Editing a nanobody against a Porphyromonas T9SS sorting domain

The surface this nanobody is modelled to cover consists mostly of beta strands, with a few loops at their edges. It belongs to a T9SS type A sorting domain-containing protein from Porphyromonas, and the sequence used may be just one domain of that protein.

Target sequence: MKLYPNPTDGILSIELTDARQDGVIKITSAESGKTYYTLSTQGEKILTADLTGLPSGEYLLHYYDGTALIATQKIHKL

Starting nanobody: QVQLQESGGGLVQAGDSLRLSCAASGRTSSIFYMGWFRQAPGKEREFVAGIEWGDGSTHYADFVKGRFTISRDNVKNTVYLQMNSLKPEDTAVYYCAAADLDEDYGEDVPFAYWGQGTQVTVSS

Structure prediction before any mutation:
């Protein structure tokens, strides 16, 4: 899984290693655990998230195959 | 280093319940996800249940069908798997796994830590 740009000013591209129909992407604050985004992949290999309105700091992107955690990466929001 | 220790496995009858525990020790402050996997003889290891450490969100494999519940004690760095309505097909070695947050960017955070496993056997 690739995230770019990282660090990001707000716009984040999410490039997955596969194109799952039932994939779920969840973006949470690394400090509080608060979820800001939940995105369905719907067979897409590249998705976009807009973090522009979020506080600067550390975030986690979790990628699920519907039930199981596939991958997690850390995001730095400027 | 994080060490994981499972407990609570055993031999039970179909329809019985068991509670598995997994205690995490060592450098646990960066753990953000813990989960349970299982492996039956001749089968691949499969995900059972997981919990996000931050918001407590839980995730379950489809075969669980509400029979199992994962929970946590953040103070003890311990997760539990309550297994109800056990079936012979639930017979497996159950493994605890943990992912901790690395400070490095641009890499997937793996399940880096695994317990030794605890045997669950459900007789018909």
């Amino acid at each position: 899984m690739k995230l770019y740009p990282n660090p990001t000013d707000g716009i984040l591209s999410i490039e997955l290693t596969d194109a799952r129909q039932d994939g779920v992407i969840k973006i949470t604050s690394a400090e509080s655990g608060k979820t800001y985004y939940t995105l369905s992949t719907q067979g897409e290999k590249i998705l976009t998230a807009d973090l522009t309105g979020l506080p600067s700091g550390e975030y986690l992107l979790h990628y699920y195959d519907g039930t199981a955690l596939i991958a997690t990466q850390k995001i730095h929001k400027l | 280093q994080v060490q994981l220790q499972e407990s609570g496995g055993g031999l039970v009858q179909a329809g019985d319940s068991l509670r598995l525990s997994c205690a995490a020790s060592g450098r646990t402050s960066s753990i953000f996800y813990m989960g349970w996997f299982r492996q039956a003889p001749g089968k691949e290891r499969e995900f059972v249940a997981g919990i996000e450490w931050g918001d407590g969100s839980t995730h379950y494999a489809d075969f669980v069908k509400g029979r199992f519940t994962i929970s946590r004690d953040n103070v003890k760095n311990t997760v539990y798997l309550q297994m109800n309505s056990l079936k012979p097909e639930d017979t497996a070695v159950y493994y605890c796994a943990a992912a901790d947050l690395d400070e490095d960017y641009g890499e997937d955070v793996p399940f880096a830590y695994w317990g030794q496993g605890t045997q669950v056997t459900v007789s018909s």

Residues are numbered sequentially along each chain, without an antibody numbering scheme, and target residues are always marked as such. Every structure and outcome here is a computed prediction, and none comes from an experiment. Each design edits the best one so far, the incumbent, and is compared with it. The first incumbent is the starting nanobody, which has no reliable predicted placement on the target.

What do E52→W in CDR2 and D108→E in CDR3 do together? Neither original residue has a known partner.

Result: The design scores below the incumbent. It also lacks a dependable pose, so neither the bulky ring nor the longer acid can be judged separately.

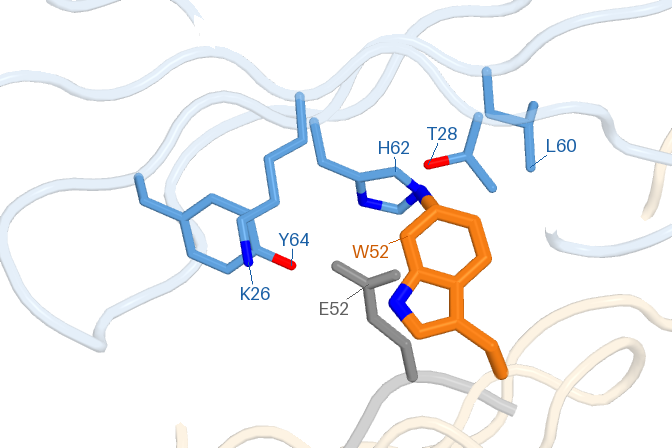
E52→W near target K26, H62 and Y64, with the old side chain gray, the new one orange and target residues blue. In every panel, a dashed line is a polar contact in that particular model; the description keeps to bonds found in a majority of the models.

What about E52→H alone, replacing the same acid with a small polar ring?

Result: Predicted binding is reduced. The placement stays uncertain, leaving no contacts to explain why.

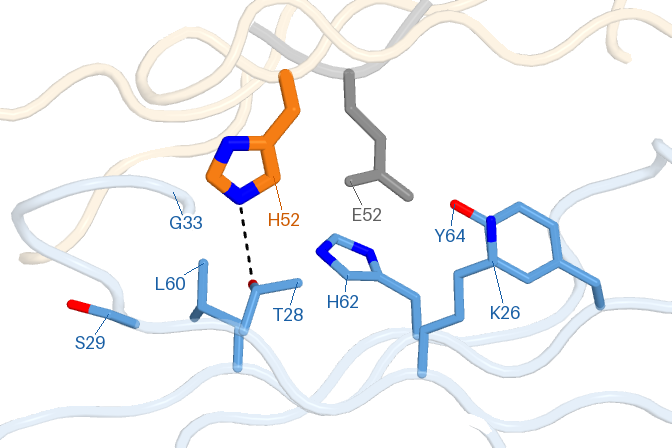
E52→H with target K26, H62 and Y64.

How does F32→L fare in CDR1, where the aromatic ring has no established contacts?

Result: Predicted affinity decreases. Leucine is smaller and still hydrophobic, but no trustworthy interface emerges to show its role.

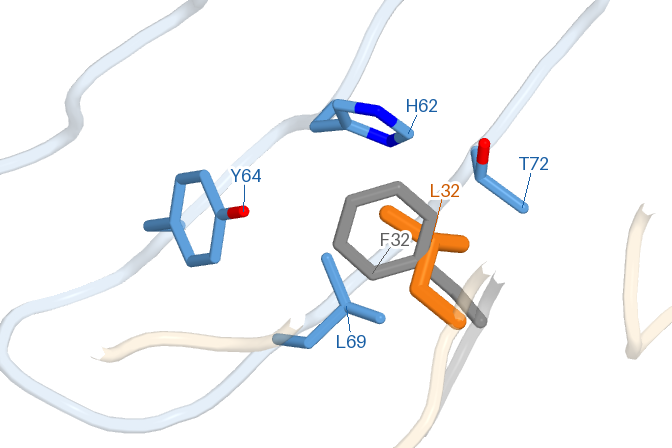
F32→L with target H62, Y64, L69 and T72, the old binder laid onto the new pose.

What follows from V109→M, giving a CDR3 position with no known partner a longer, more flexible side chain?

Result: This design scores below the incumbent, and its position on the target remains unresolved.

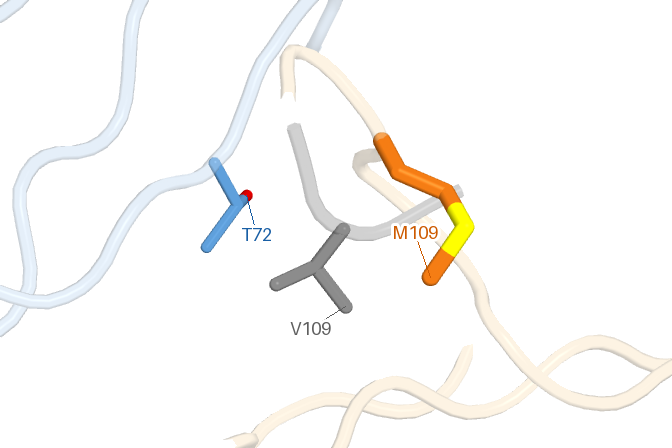
V109→M beside target T72.

What if L101→Q makes another CDR3 residue polar? The leucine's contacts are so far undefined.

Result: Predicted binding is reduced, with no reliable pose to suggest a cause. The starting nanobody remains the incumbent.

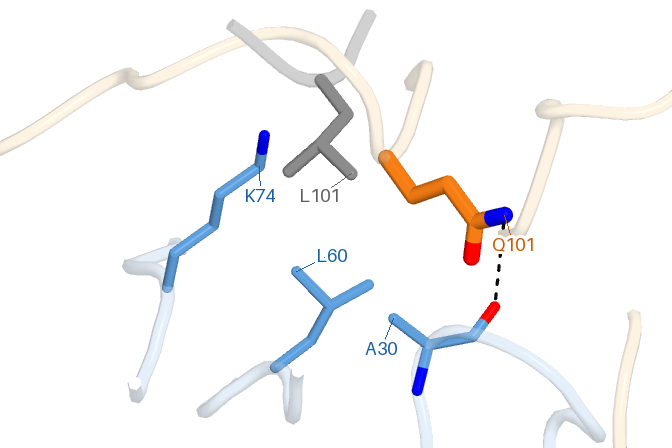
L101→Q with target A30, L60 and K74.

What happens with F32→Y in CDR1 and A99→P in CDR3, neither of which has settled contacts?

Result: Predicted affinity increases greatly, and this design becomes the incumbent. A credible pose appears, with Y32 against target A30 and L60, and P99 against target T72. Tyrosine adds a hydroxyl to the ring, while proline restricts the backbone and may help shape CDR3. The edits arrive together, so the credit is unassigned.

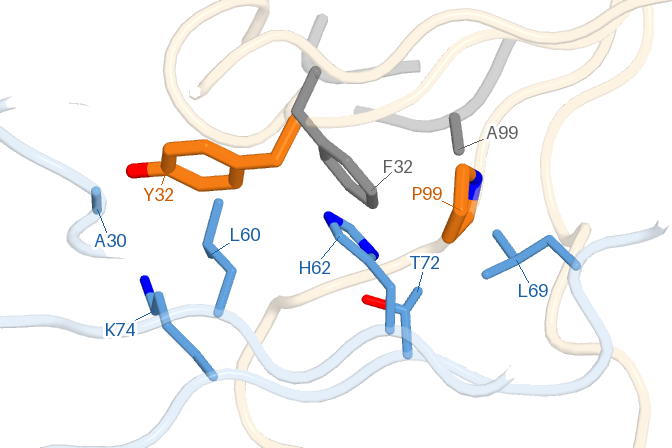
F32→Y and A99→P with target A30, L60 and T72.

How does Y32→I compare, putting a branched aliphatic side chain where the ring meets target A30 and L60?

Result: It scores below the incumbent. I32 keeps target L60 and picks up target H62, and binder L101 gains target K74, but the contact with target A30 goes. Isoleucine may be too short to span the patch.

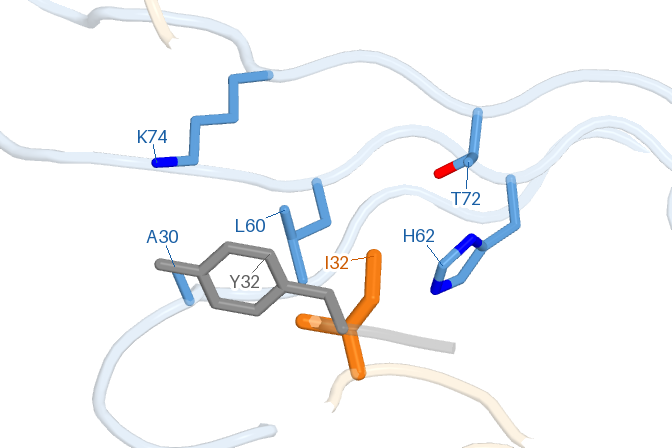
Y32→I with target A30, L60 and H62.

And Y32→Q, which offers target A30 and L60 a flexible amide?

Result: Predicted affinity decreases. Q32 touches only target L60, and binder E52 stops packing against target Y64. Both replacements miss target A30, suggesting that tyrosine's reach matters.

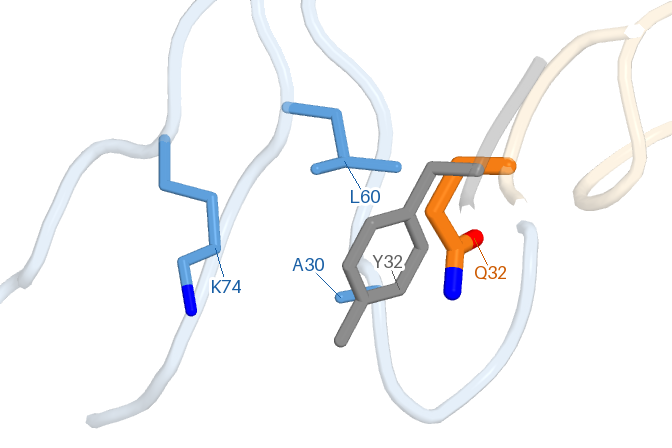
Y32→Q with target A30 and L60.

What comes of pairing E52→R with F111→Y? In the incumbent, E52 forms a salt bridge with target K26, lies against target H62 and Y64, and hydrogen-bonds to that tyrosine. F111, in CDR3, rests on target L69.

Result: Predicted binding is sharply reduced, and the pose is no longer reliable. Placing a positive charge beside the target's lysine is a plausible cause, though the added hydroxyl at 111 may contribute.

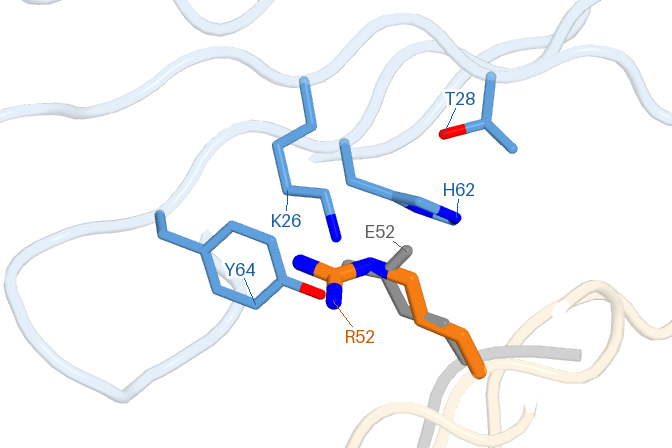
E52→R with target K26, H62 and Y64, the variant laid onto the earlier design's pose.

How do Y32→F and D108→E fare together? Y32 covers target A30 and L60, while D108 only grazes target A71.

Result: The pair scores below the incumbent. F32 meets target L60, H62 and T72 but misses target A30, and E108 still just brushes target A71. Binder E52 loses its packing with target H62 and Y64, as does binder H59 with target T67. Removing the hydroxyl may shift the interface, but the edits are not separated here.

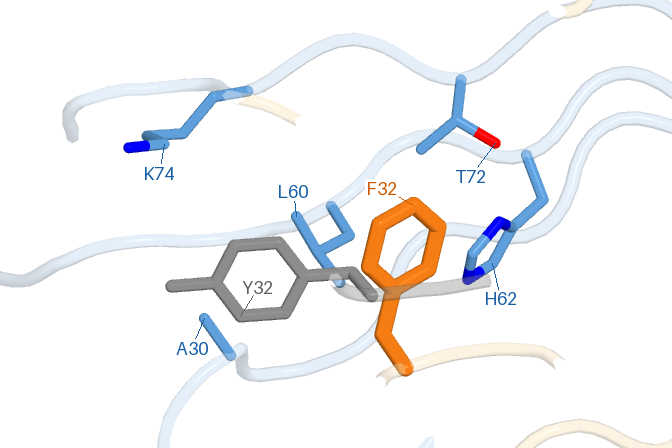
Y32→F with target A30, L60, H62 and T72.

What does P110→L do in CDR3, where proline makes only glancing contact with target I70 and T72?

Result: Predicted binding is improved, making this the new incumbent. L110 settles against target L69, I70 and A71. Leucine projects farther than proline, which probably lets it cover this hydrophobic stretch of strand.

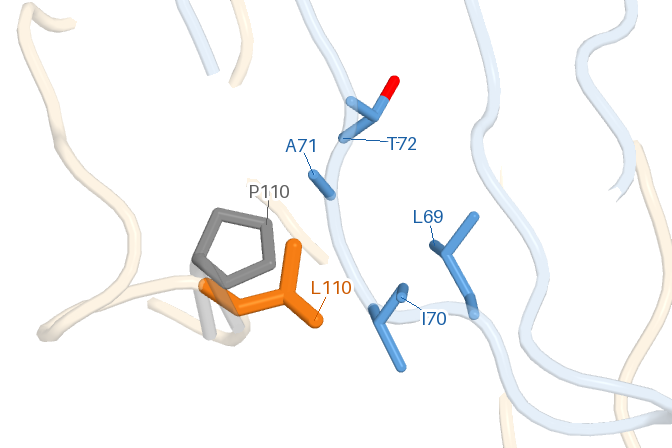
P110→L with target L69, I70, A71 and T72.

What about L110→M, presenting an unbranched hydrophobic chain to target L69, I70 and A71?

Result: Predicted affinity decreases steeply. M110 only skims target I70. Binder D108 gains hydrogen bonds to target Q73 and the backbone of target M1, and binder V109 bonds backbone to backbone with target T72. However, binder H59 and Y60 lose their contacts with target T67, and the salt bridge from binder D102 to target K74 breaks. Leucine's shape seems to support an arrangement that the new bonds cannot replace.

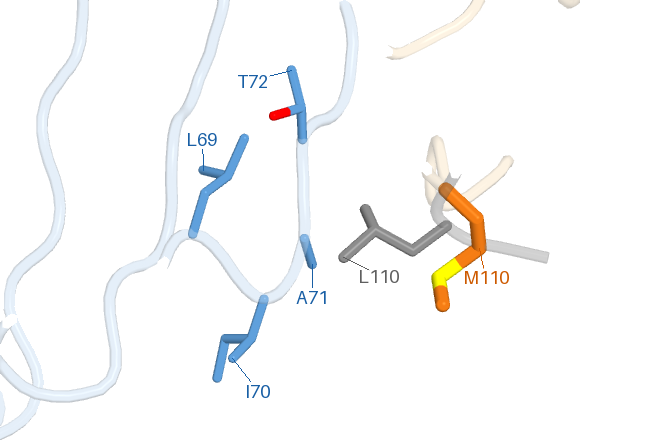
L110→M with target L69, I70, A71 and T72.

What does D108→E do by itself? In the present incumbent, the aspartate has no lasting contact with the target.

Result: The design scores above the incumbent and takes its place. E108 has no lasting contact either, so the contacts do not explain the gain. This hints that Y32→F was the costly half of the earlier pair, although position 110 has changed since then.

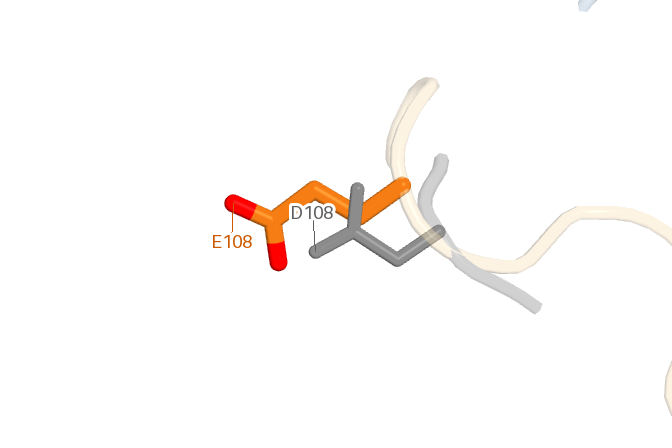
D108→E, with no target residue close enough to be drawn.

How about D104→N with Y105→H in CDR3? D104 has no stable partner, and Y105 lightly touches target T72.

Result: Predicted binding is reduced. N104 just reaches target Q73, while H105 makes no persistent contact. The lost charge or the smaller ring could be responsible, but such faint contacts settle little.

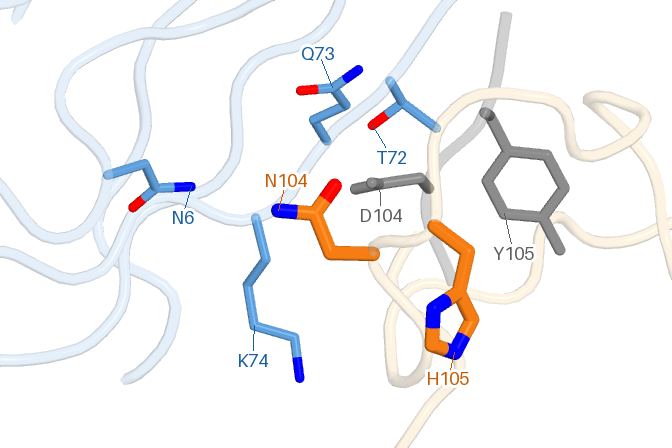
D104→N and Y105→H with target T72, Q73 and K74.

What happens when Y33→E puts an acid in place of the CDR1 ring that sits against target H62, Y64 and L69?

Result: The design scores far below the incumbent and cannot be placed with confidence. Glutamate probably gives up broad ring packing while bringing a charge into a partly hydrophobic patch.

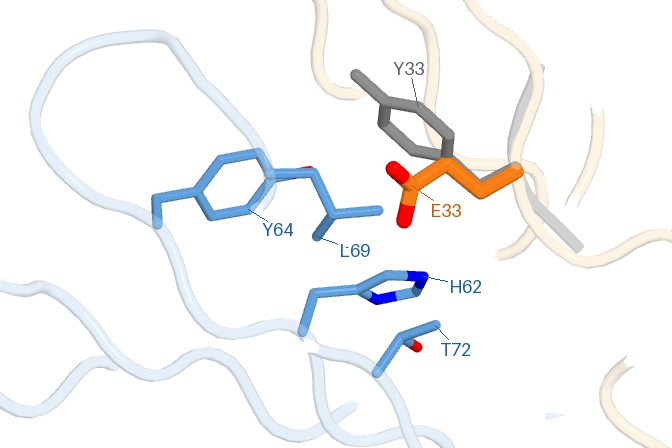
Y33→E with target H62, Y64 and L69, the variant laid onto the earlier design's pose.

What is the effect of L101→N, now that the leucine lies along target T72, Q73 and K74?

Result: Predicted affinity decreases sharply, and the pose becomes uncertain. These target residues are polar, but threonine's methyl group and lysine's carbon chain offer nonpolar surface. A short amide likely covers that surface poorly.

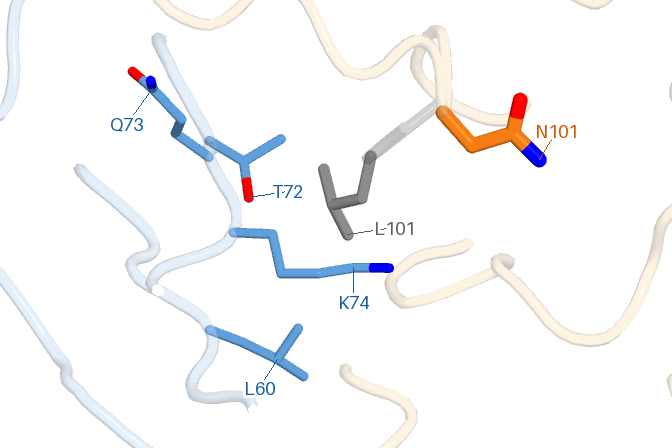
L101→N with target T72, Q73 and K74, the variant laid onto the earlier design's pose.

How do H59→N and L101→F fare together? H59, in CDR2, contacts target Y64 and T67, and L101 contacts target T72, Q73 and K74.

Result: Predicted binding is greatly reduced, again without a dependable pose. Asparagine may cover too little, or phenylalanine may be too bulky, and the pair cannot tell these apart.

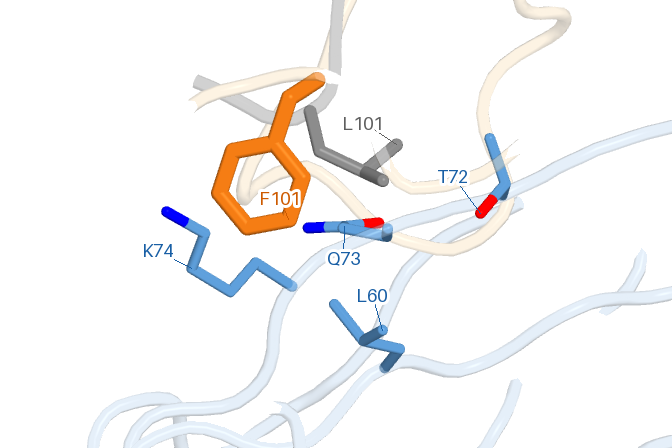
L101→F with target T72, Q73 and K74, the variant laid onto the earlier design's pose.

What does E107→Y bring to CDR3, where the glutamate rests against target T17?

Result: It scores below the incumbent. Y107 finds no consistent partner, so losing the contact with target T17, or the negative charge, may account for the drop.

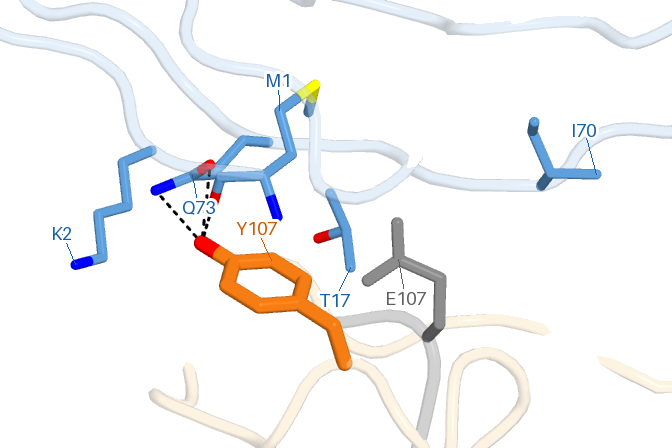
E107→Y with target M1, K2 and T17.

The best design overall carries F32→Y, A99→P, D108→E and P110→L. It scores far above the start, and its interface is predicted with moderate confidence.

Final nanobody: QVQLQESGGGLVQAGDSLRLSCAASGRTSSIYYMGWFRQAPGKEREFVAGIEWGDGSTHYADFVKGRFTISRDNVKNTVYLQMNSLKPEDTAVYYCAAPDLDEDYGEEVLFAYWGQGTQVTVSS

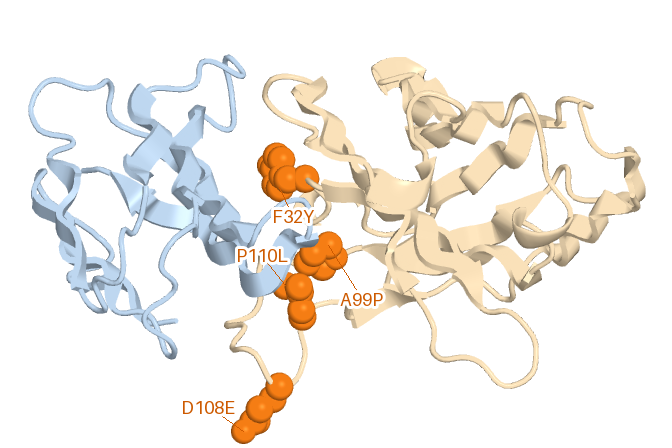
The whole final complex, with the target pale blue, the binder pale orange and side chains that differ from the start as orange spheres.

For this target, the predictions favor tyrosines at binder positions 32 and 33, the first spanning target A30 and L60, the second covering target H62, Y64 and L69. Along the strand from target L69 to K74, they favor leucines at binder positions 101 and 110, with P99 against target T72, though the proline is never tested alone.

Acidic partners appear to suit the target's lysines: binder E52 and D55 pair with target K26, and binder D102 with target K74. Of these, only E52 is edited. Binder S57 also hydrogen-bonds to target K26, while binder F47 and H59 meet target T67. Glutamate is preferred at binder position 107, beside target T17, and at 108, for reasons the contacts leave open.

The predictions argue against shorter side chains at binder position 32, an acid at 33, polar amides at 101 and methionine at 110. They also caution against a positive charge facing target K26, though that evidence comes from a paired edit.